# Side-chain swaps in a minibinder against the copper chaperone PCu(A)C

The target was the copper chaperone PCu(A)C from Betaproteobacteria.

Target sequence: MSPAPSRRALLQAGLLLCTAAVLPRARACEFFATTLRVTHPWTRATAPYADSCIVSLKIDEVASDDRLVALRSPVATGARVDGHDGVDVPIPAGRETVFGDGGPTLRLVGLRHPLEIARSYPLELVFERGGTVAATLNVDYGRFL

Starting binder sequence: SEEKERLLRIIRRIMREDIRRYKATDGETYEESAKLYRALKAIARKYGLEEEFDRLTEEVYREVSQ

Predicted structure:
């Protein structure tokens, strides 16, 4: 049996709304290598026994041709691109590269645990020229299907 | 109960506004949205409404994504 909501619970919900309205906008999900920007790495919450997740993100502001040569996270044992083990993706200068939604598919594999909605996990992108980017993988509110 | 239904209506309104903003900004507000989601879920859980909250979130996400 669960308690009925009190006036305090209703005030707490109202306070959360007011707080969100007045707080400064959170820093965007932008992460920088020497000569490029990685924007909004995200994935969906995983099904209970899912072994992998698809990572969506954008790379732009690319000053010189580069290559994405690794994708790493403590939550996974490896990564794949378009079904091939490992990561080796050209990142052309002066162009936007979008992973997911018709572009190349990045996948973390060997997930050590399910990924929960509204949680963030460490994500590392390694670029041949731009170096290592310590980013954040955001789990979106839509469930994985 | 009437109190639980009222709480869920308030949560739905808050979630709808938040998810609209999150989608409209292409994820720029994720940190704020995630904190809000977790806080609202904790409130729902305290009053035995966690399953209703999860269902509500899916409905709102689908609604806004149209």
């Amino acid at each position: 049996m669960s308690p009925a909501p009190s006036r305090r619970a209703l005030l707490q919900a109202g306070l959360l709304l007011c707080t969100a309205a007045v707080l400064p906008r959170a820093r965007a999900c932008e992460f920088f290598a020497t000569t490029l920007r990685v924007t909004h790495p995200w994935t969906r919450a995983t099904a209970p026994y899912a072994d992998s997740c698809i990572v969506s993100l954008k790379i732009d502001e690319v000053a010189s041709d580069d290559r994405l040569v690794a994708l790493r996270s403590p939550v996974a044992t490896g990564a794949r691109v378009d079904g091939h083990d490992g990561v080796d993706v050209p990142i052309p200068a002066g162009r936007e590269t979008v992973f997911g939604d018709g572009g190349p598919t990045l996948r973390l594999v060997g997930l050590r645990h399910p990924l929960e909605i509204a949680r963030s996990y460490p994500l590392e992108l390694v670029f041949e020229r731009g170096g290592t980017v310590a980013a954040t993988l955001n789990v979106d509110y839509g469930r994985f299907l | 109960s009437e109190e639980k239904e009222r709480l869920l209506r308030i949560i739905r309104r808050i979630m709808r506004e938040d998810i609209r903003r999150y989608k409209a900004t292409d994820g720029e507000t994720y940190e704020e949205s995630a904190k809000l989601y977790r806080a609202l879920k904790a409130i729902a859980r305290k009053y035995g409404l966690e399953e209703e909250f999860d269902r509500l979130t899916e409905e709102v996400y689908r609604e806004v994504s149209q």

All structures and binding effects here were predicted by computation, so experiments might show something different.

## Step 1: Tyr37Gly

Tyr37Gly was predicted to be strongly deleterious compared with the starting design, the initial reference. Tyr37, in the binder's second helix, had packed against target Ile117, Ala118 and Tyr141, and without it the binder could not be placed reliably. Glycine probably left that hydrophobic patch uncovered, and may also have loosened the helix.

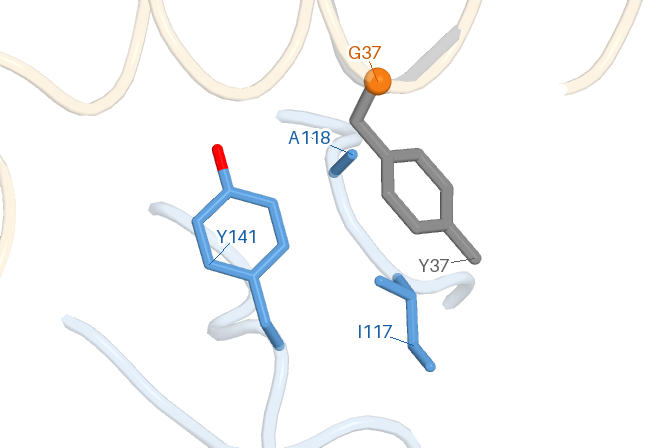
Tyr37Gly laid onto the reference pose, with the old side chain gray, the new residue orange, and target Ile117, Ala118 and Tyr141 blue. Throughout, dashed lines are the polar contacts of just the one model drawn; the discussion ignores those that don't recur across predictions.

## Step 2: Arg6Tyr + Ile14Lys + Glu31Arg + Glu58Asp

Arg6Tyr + Ile14Lys + Glu31Arg + Glu58Asp gave a large predicted loss, leaving the binding mode uncertain. In the reference, binder Ile14 lay against target Leu17 and binder Glu58 formed a salt bridge with target Arg143, while the other two positions had little contact. Putting a charged lysine against leucine was a plausible cause, though no swap was isolated.

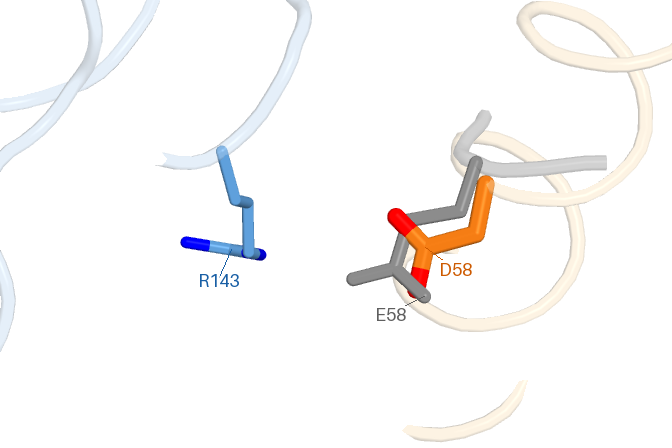
Glu58Asp overlaid on the reference pose beside target Arg143.

## Step 3: Glu28Ala

Glu28Ala was predicted to boost binding and became the reference. The glutamate, at the start of helix 2, had formed a salt bridge with target Arg25 and rested on target Ala28. Alanine only grazed target Ala26 and Ala28, while binder Ser33 traded packing against target Tyr141 for an additional hydrogen bond to it. Exposed salt bridges often contribute little, and a smaller residue may have let the helix settle better.

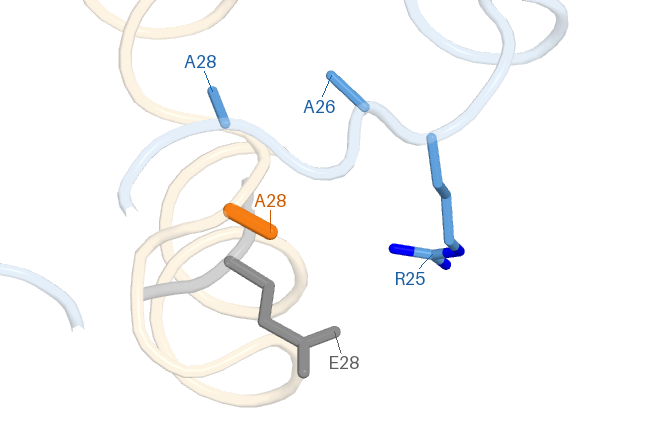
Glu28Ala with target Arg25, Ala26 and Ala28.

## Step 4: Ala28Arg

Ala28Arg was predicted to be harmful, so alanine stayed. Arginine gained a salt bridge to target Glu30 and a backbone hydrogen bond with target Ala28, but sat near the like charges of target Arg27 and Arg37. Binder Ile19 and Ser33 also lost contacts with target Tyr141. Since alanine had outperformed both charges, a long side chain seemed a poor match for this target loop.

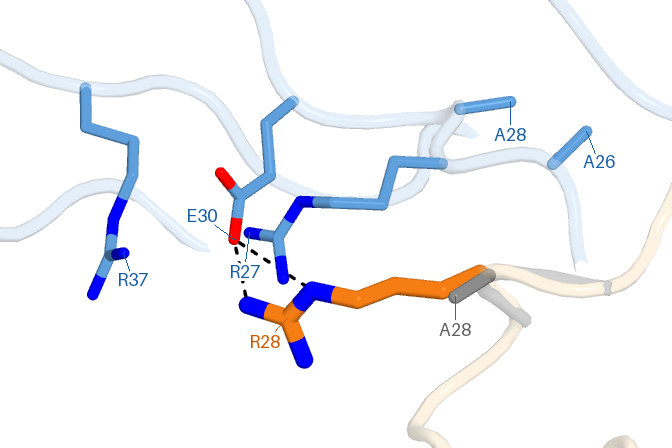
Ala28Arg with target Ala26, Arg27, Ala28, Glu30 and Arg37.

## Step 5: Tyr30Glu + Ser33Asn + Tyr37Met + Tyr61His

Tyr30Glu + Ser33Asn + Tyr37Met + Tyr61His was predicted to diminish binding sharply, and no dependable complex emerged. Binder Tyr30 had hydrogen bonded to the backbone of target Arg119 and Val139, and binder Tyr61 to target Asp140. Binder Ser33, Tyr37 and Tyr61 had all met target Tyr141. Together, the swaps probably dismantled this cluster of rings and hydrogen bonds.

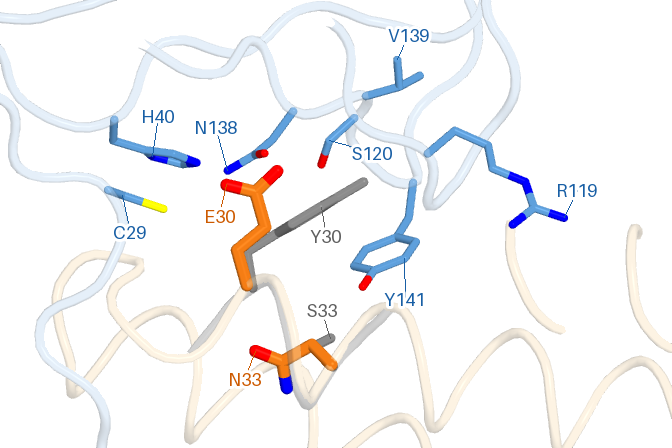
Tyr30Glu and Ser33Asn laid onto the reference pose, with target Cys29, His40, Arg119, Ser120, Asn138, Val139 and Tyr141.

## Step 6: Glu3Tyr + Lys23Tyr + Gly27Leu + Gly48His

Glu3Tyr + Lys23Tyr + Gly27Leu + Gly48His brought a large predicted loss and no trustworthy placement. Binder Glu3 had touched target Pro5, and binder Lys23 had paired with target Asp140. Both glycines sat in binder loops at the edge of contact. Glycine allows turns that other residues resist, so loop strain or the lost salt bridge could have contributed.

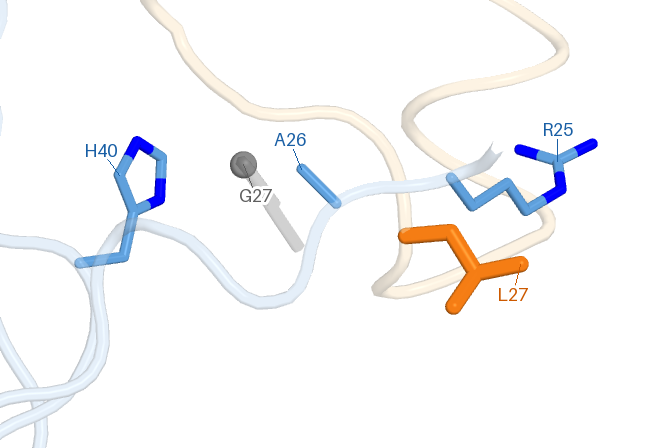
Gly27Leu overlaid on the reference pose near target Arg25, Ala26 and His40.

## Step 7: Leu40Ile

Leu40Ile was predicted to be neutral, and the reference kept leucine. This helix 2 residue had only brushed target Leu16, and isoleucine made no consistent contact. Apparently little depended on so light a touch.

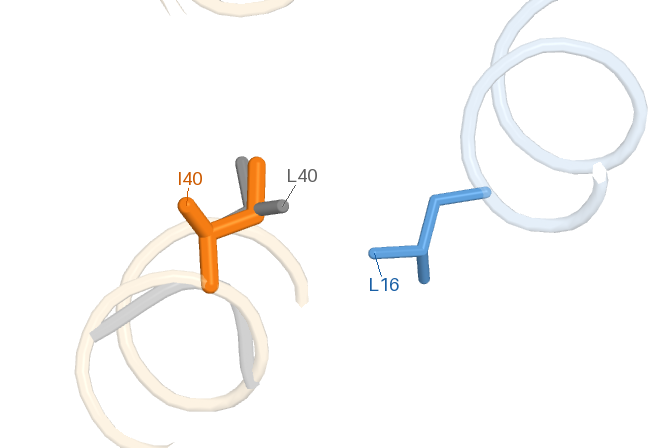
Leu40Ile beside target Leu16.

## Step 8: Leu7Val + Ile14Val + Tyr30Gln + Glu32Pro

Leu7Val + Ile14Val + Tyr30Gln + Glu32Pro was predicted to be very harmful, with the pose left unresolved. In helix 1, binder Leu7 had covered target Pro5 and Leu10, and binder Ile14 target Ala13 and Leu17. Binder Glu32 had leaned on target Leu23. Shorter valines, a missing tyrosine ring and a proline within helix 2 were all possible causes.

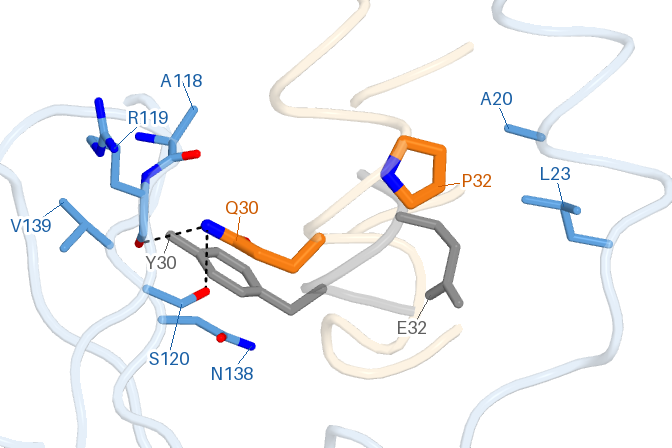
Tyr30Gln and Glu32Pro with target Ala20, Leu23, Ala118, Arg119, Ser120, Asn138 and Val139.

## Step 9: Tyr30Val

Tyr30Val alone produced a large predicted loss and no convincing bound arrangement. The tyrosine had packed against target Ala118, Asn138 and Val139 while hydrogen bonding to the target backbone. Valine is hydrophobic, but it has no hydroxyl and was presumably too short to fill the site.

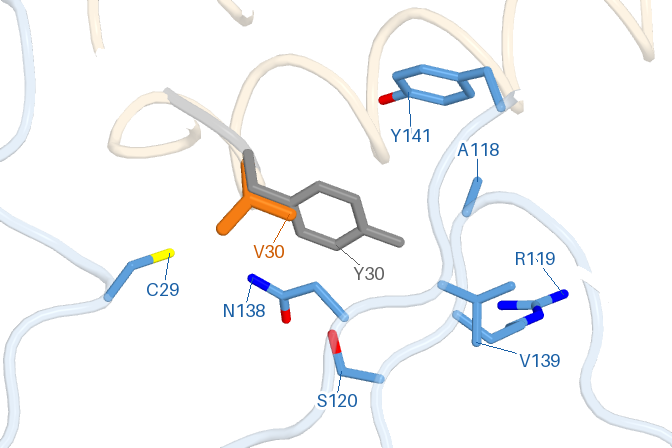
Tyr30Val laid onto the reference pose, with target Cys29, Ala118, Arg119, Ser120, Asn138, Val139 and Tyr141.

## Step 10: Thr29Asn + Leu36Phe

Thr29Asn + Leu36Phe, both in helix 2, was predicted to be strongly deleterious and was dropped. Binder Leu36 had skimmed target Leu16 and Ala20, whereas phenylalanine packed against target Thr19, Ala20 and Leu23. Binder Asn29 just reached target Ala26, where threonine had made no steady contact. The added contacts did not explain the loss.

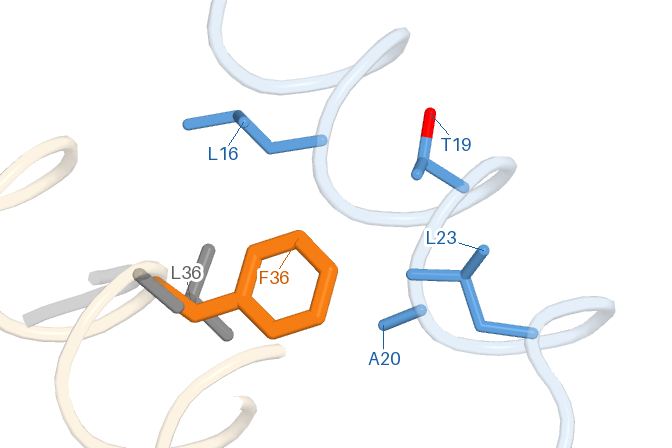
Leu36Phe with target Leu16, Thr19, Ala20 and Leu23.

## Step 11: Glu17Arg + Leu36Phe + Ala42Glu + Glu58Asp

Glu17Arg + Leu36Phe + Ala42Glu + Glu58Asp was predicted to be beneficial, and all four entered the reference. This time binder Phe36 covered target Leu16 as well as Thr19, Ala20 and Leu23. Binder Arg17 newly grazed target Leu17 and Ala21, and binder Glu42 stayed off the interface. At binder position 58, the salt bridge to target Arg143 faded to a light touch. Fuller packing on the target's hydrophobic helix may have helped, but step 10 showed that phenylalanine did not guarantee a gain.

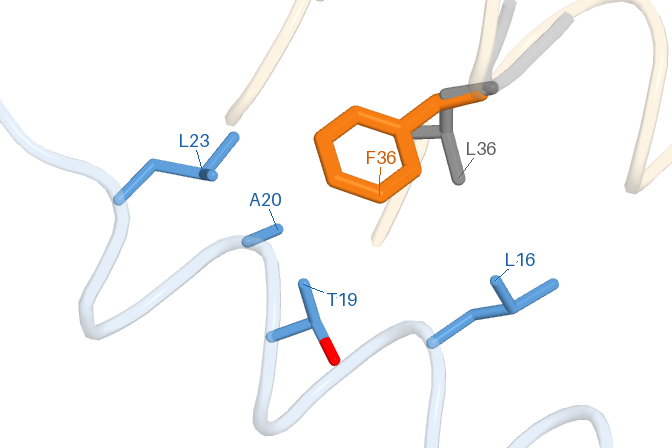
Leu36Phe beside target Leu16, Thr19, Ala20 and Leu23.

## Step 12: Tyr30Leu

Tyr30Leu was predicted to diminish binding severely, and the binder had no reliable position. Leucine reaches farther than valine, yet its side chain cannot replace the hydrogen bonds to target Arg119 and Val139 either. The two single swaps suggested that this site needed tyrosine's ring, its hydroxyl, or both.

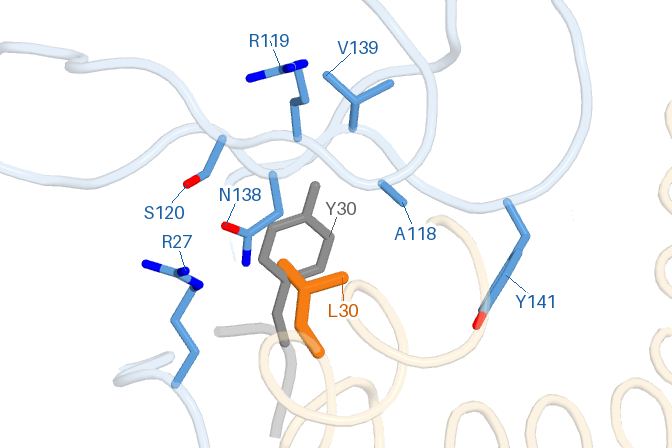
Tyr30Leu with target Arg27, Ala118, Arg119, Ser120, Asn138, Val139 and Tyr141.

## Step 13: Lys4Glu + Ala28Lys + Ser33Asn + Lys46Glu

With Lys4Glu + Ala28Lys + Ser33Asn + Lys46Glu came a large predicted loss. The two charge reversals removed those residues' contacts with target Pro5 and Pro3, and binder Lys28, like alanine, only skimmed the target loop. Binder Asn33 lost serine's hydrogen bonds to target Tyr141, a likely contributor that could not be separated from the rest.

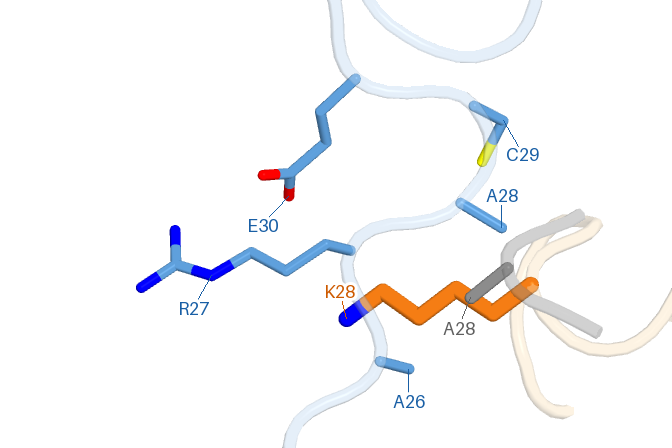
Ala28Lys with target Ala26, Arg27, Ala28, Cys29 and Glu30.

## Step 14: Thr29Asn + Ala34Ser

Thr29Asn + Ala34Ser yielded a predicted gain and became the reference. Binder Ser34 kept alanine's packing against target Ala118 and its backbone hydrogen bond to target Tyr141. Binder Asn29 gave up the contact threonine had by then made with target Ala26, and binder Glu32 and Ser33 also shed contacts. The interface offered no clear explanation, although an effect on the start of helix 2 was possible.

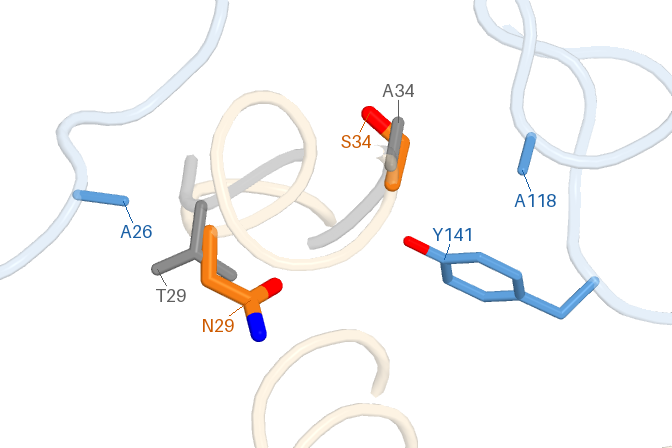
Ala34Ser and Thr29Asn with target Ala26, Ala118 and Tyr141.

## Step 15: Asp58Ser

Asp58Ser was predicted to be very harmful. In the current reference, binder Asp58 in helix 3 formed a salt bridge with target Arg143 and rested against target Phe144. Serine scarcely reached the arginine, and binder Asp54 stopped packing against it. Binder Asp26 also lost a hydrogen bond to target His40. A negative charge at binder position 58 therefore appeared important.

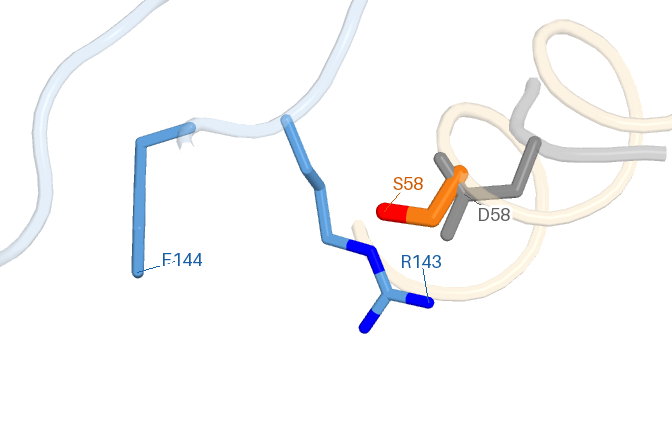
Asp58Ser with target Arg143 and Phe144.

## Step 16: Arg38Lys

Arg38Lys, in helix 2, led to a large predicted loss. Lysine retained the charge and the hydrogen bond to the backbone of target Ala118, but packed against that alanine instead of target Arg119. Arginines can stack despite their like charges, so that contact may have mattered, though the modest shift did not fully explain the loss.

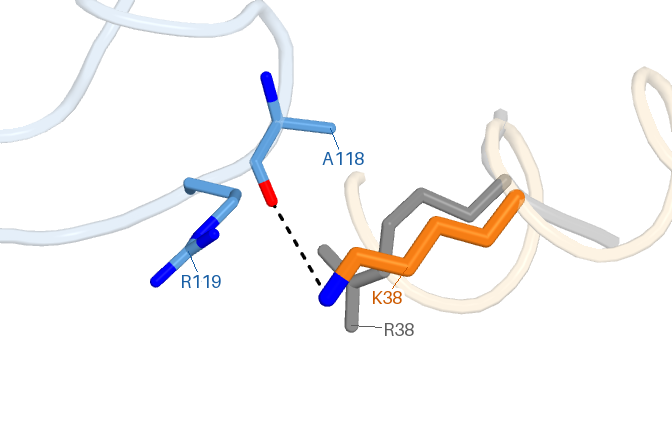
Arg38Lys with target Ala118 and Arg119.

## The final design and what the target wants

The best design came from step 14 and carried Glu17Arg + Glu28Ala + Thr29Asn + Ala34Ser + Leu36Phe + Ala42Glu + Glu58Asp, a large predicted gain over the start.

Final binder sequence: SEEKERLLRIIRRIMRRDIRRYKATDGANYEESSKFYRALKEIARKYGLEEEFDRLTDEVYREVSQ

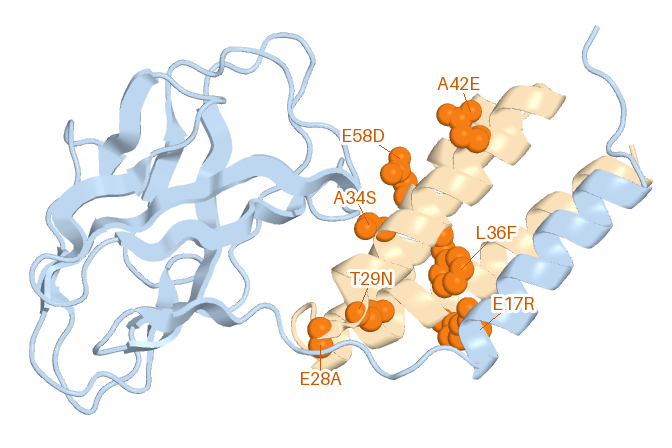
The whole final complex, with the target pale blue, the binder pale orange and side chains that differ from the start as orange spheres.

The predictions favored an interface built on binder tyrosines: Tyr30 reaching the backbone of target Arg119 and Val139, and Tyr37 covering target Ile117, Ala118 and Tyr141. Binder Tyr22, Ser33 and Tyr61 added hydrogen bonds around target Asp140 and Tyr141, though none was tested alone. Single swaps also supported a small, uncharged residue at binder position 28, arginine at 38, and an acid at 58 facing target Arg143. Hydrophobic binder Leu7, Ile14 and Phe36 lined the target helix from Leu10 to Ala20, with evidence only from combined swaps.

The predictions argued against aliphatic replacements for binder Tyr30, glycine at 37, lysine at 38, serine at 58 and long charged side chains at 28. Less directly, they discouraged replacing the binder's loop glycines or putting asparagine at 33. Extra contacts alone were an unreliable guide to predicted binding.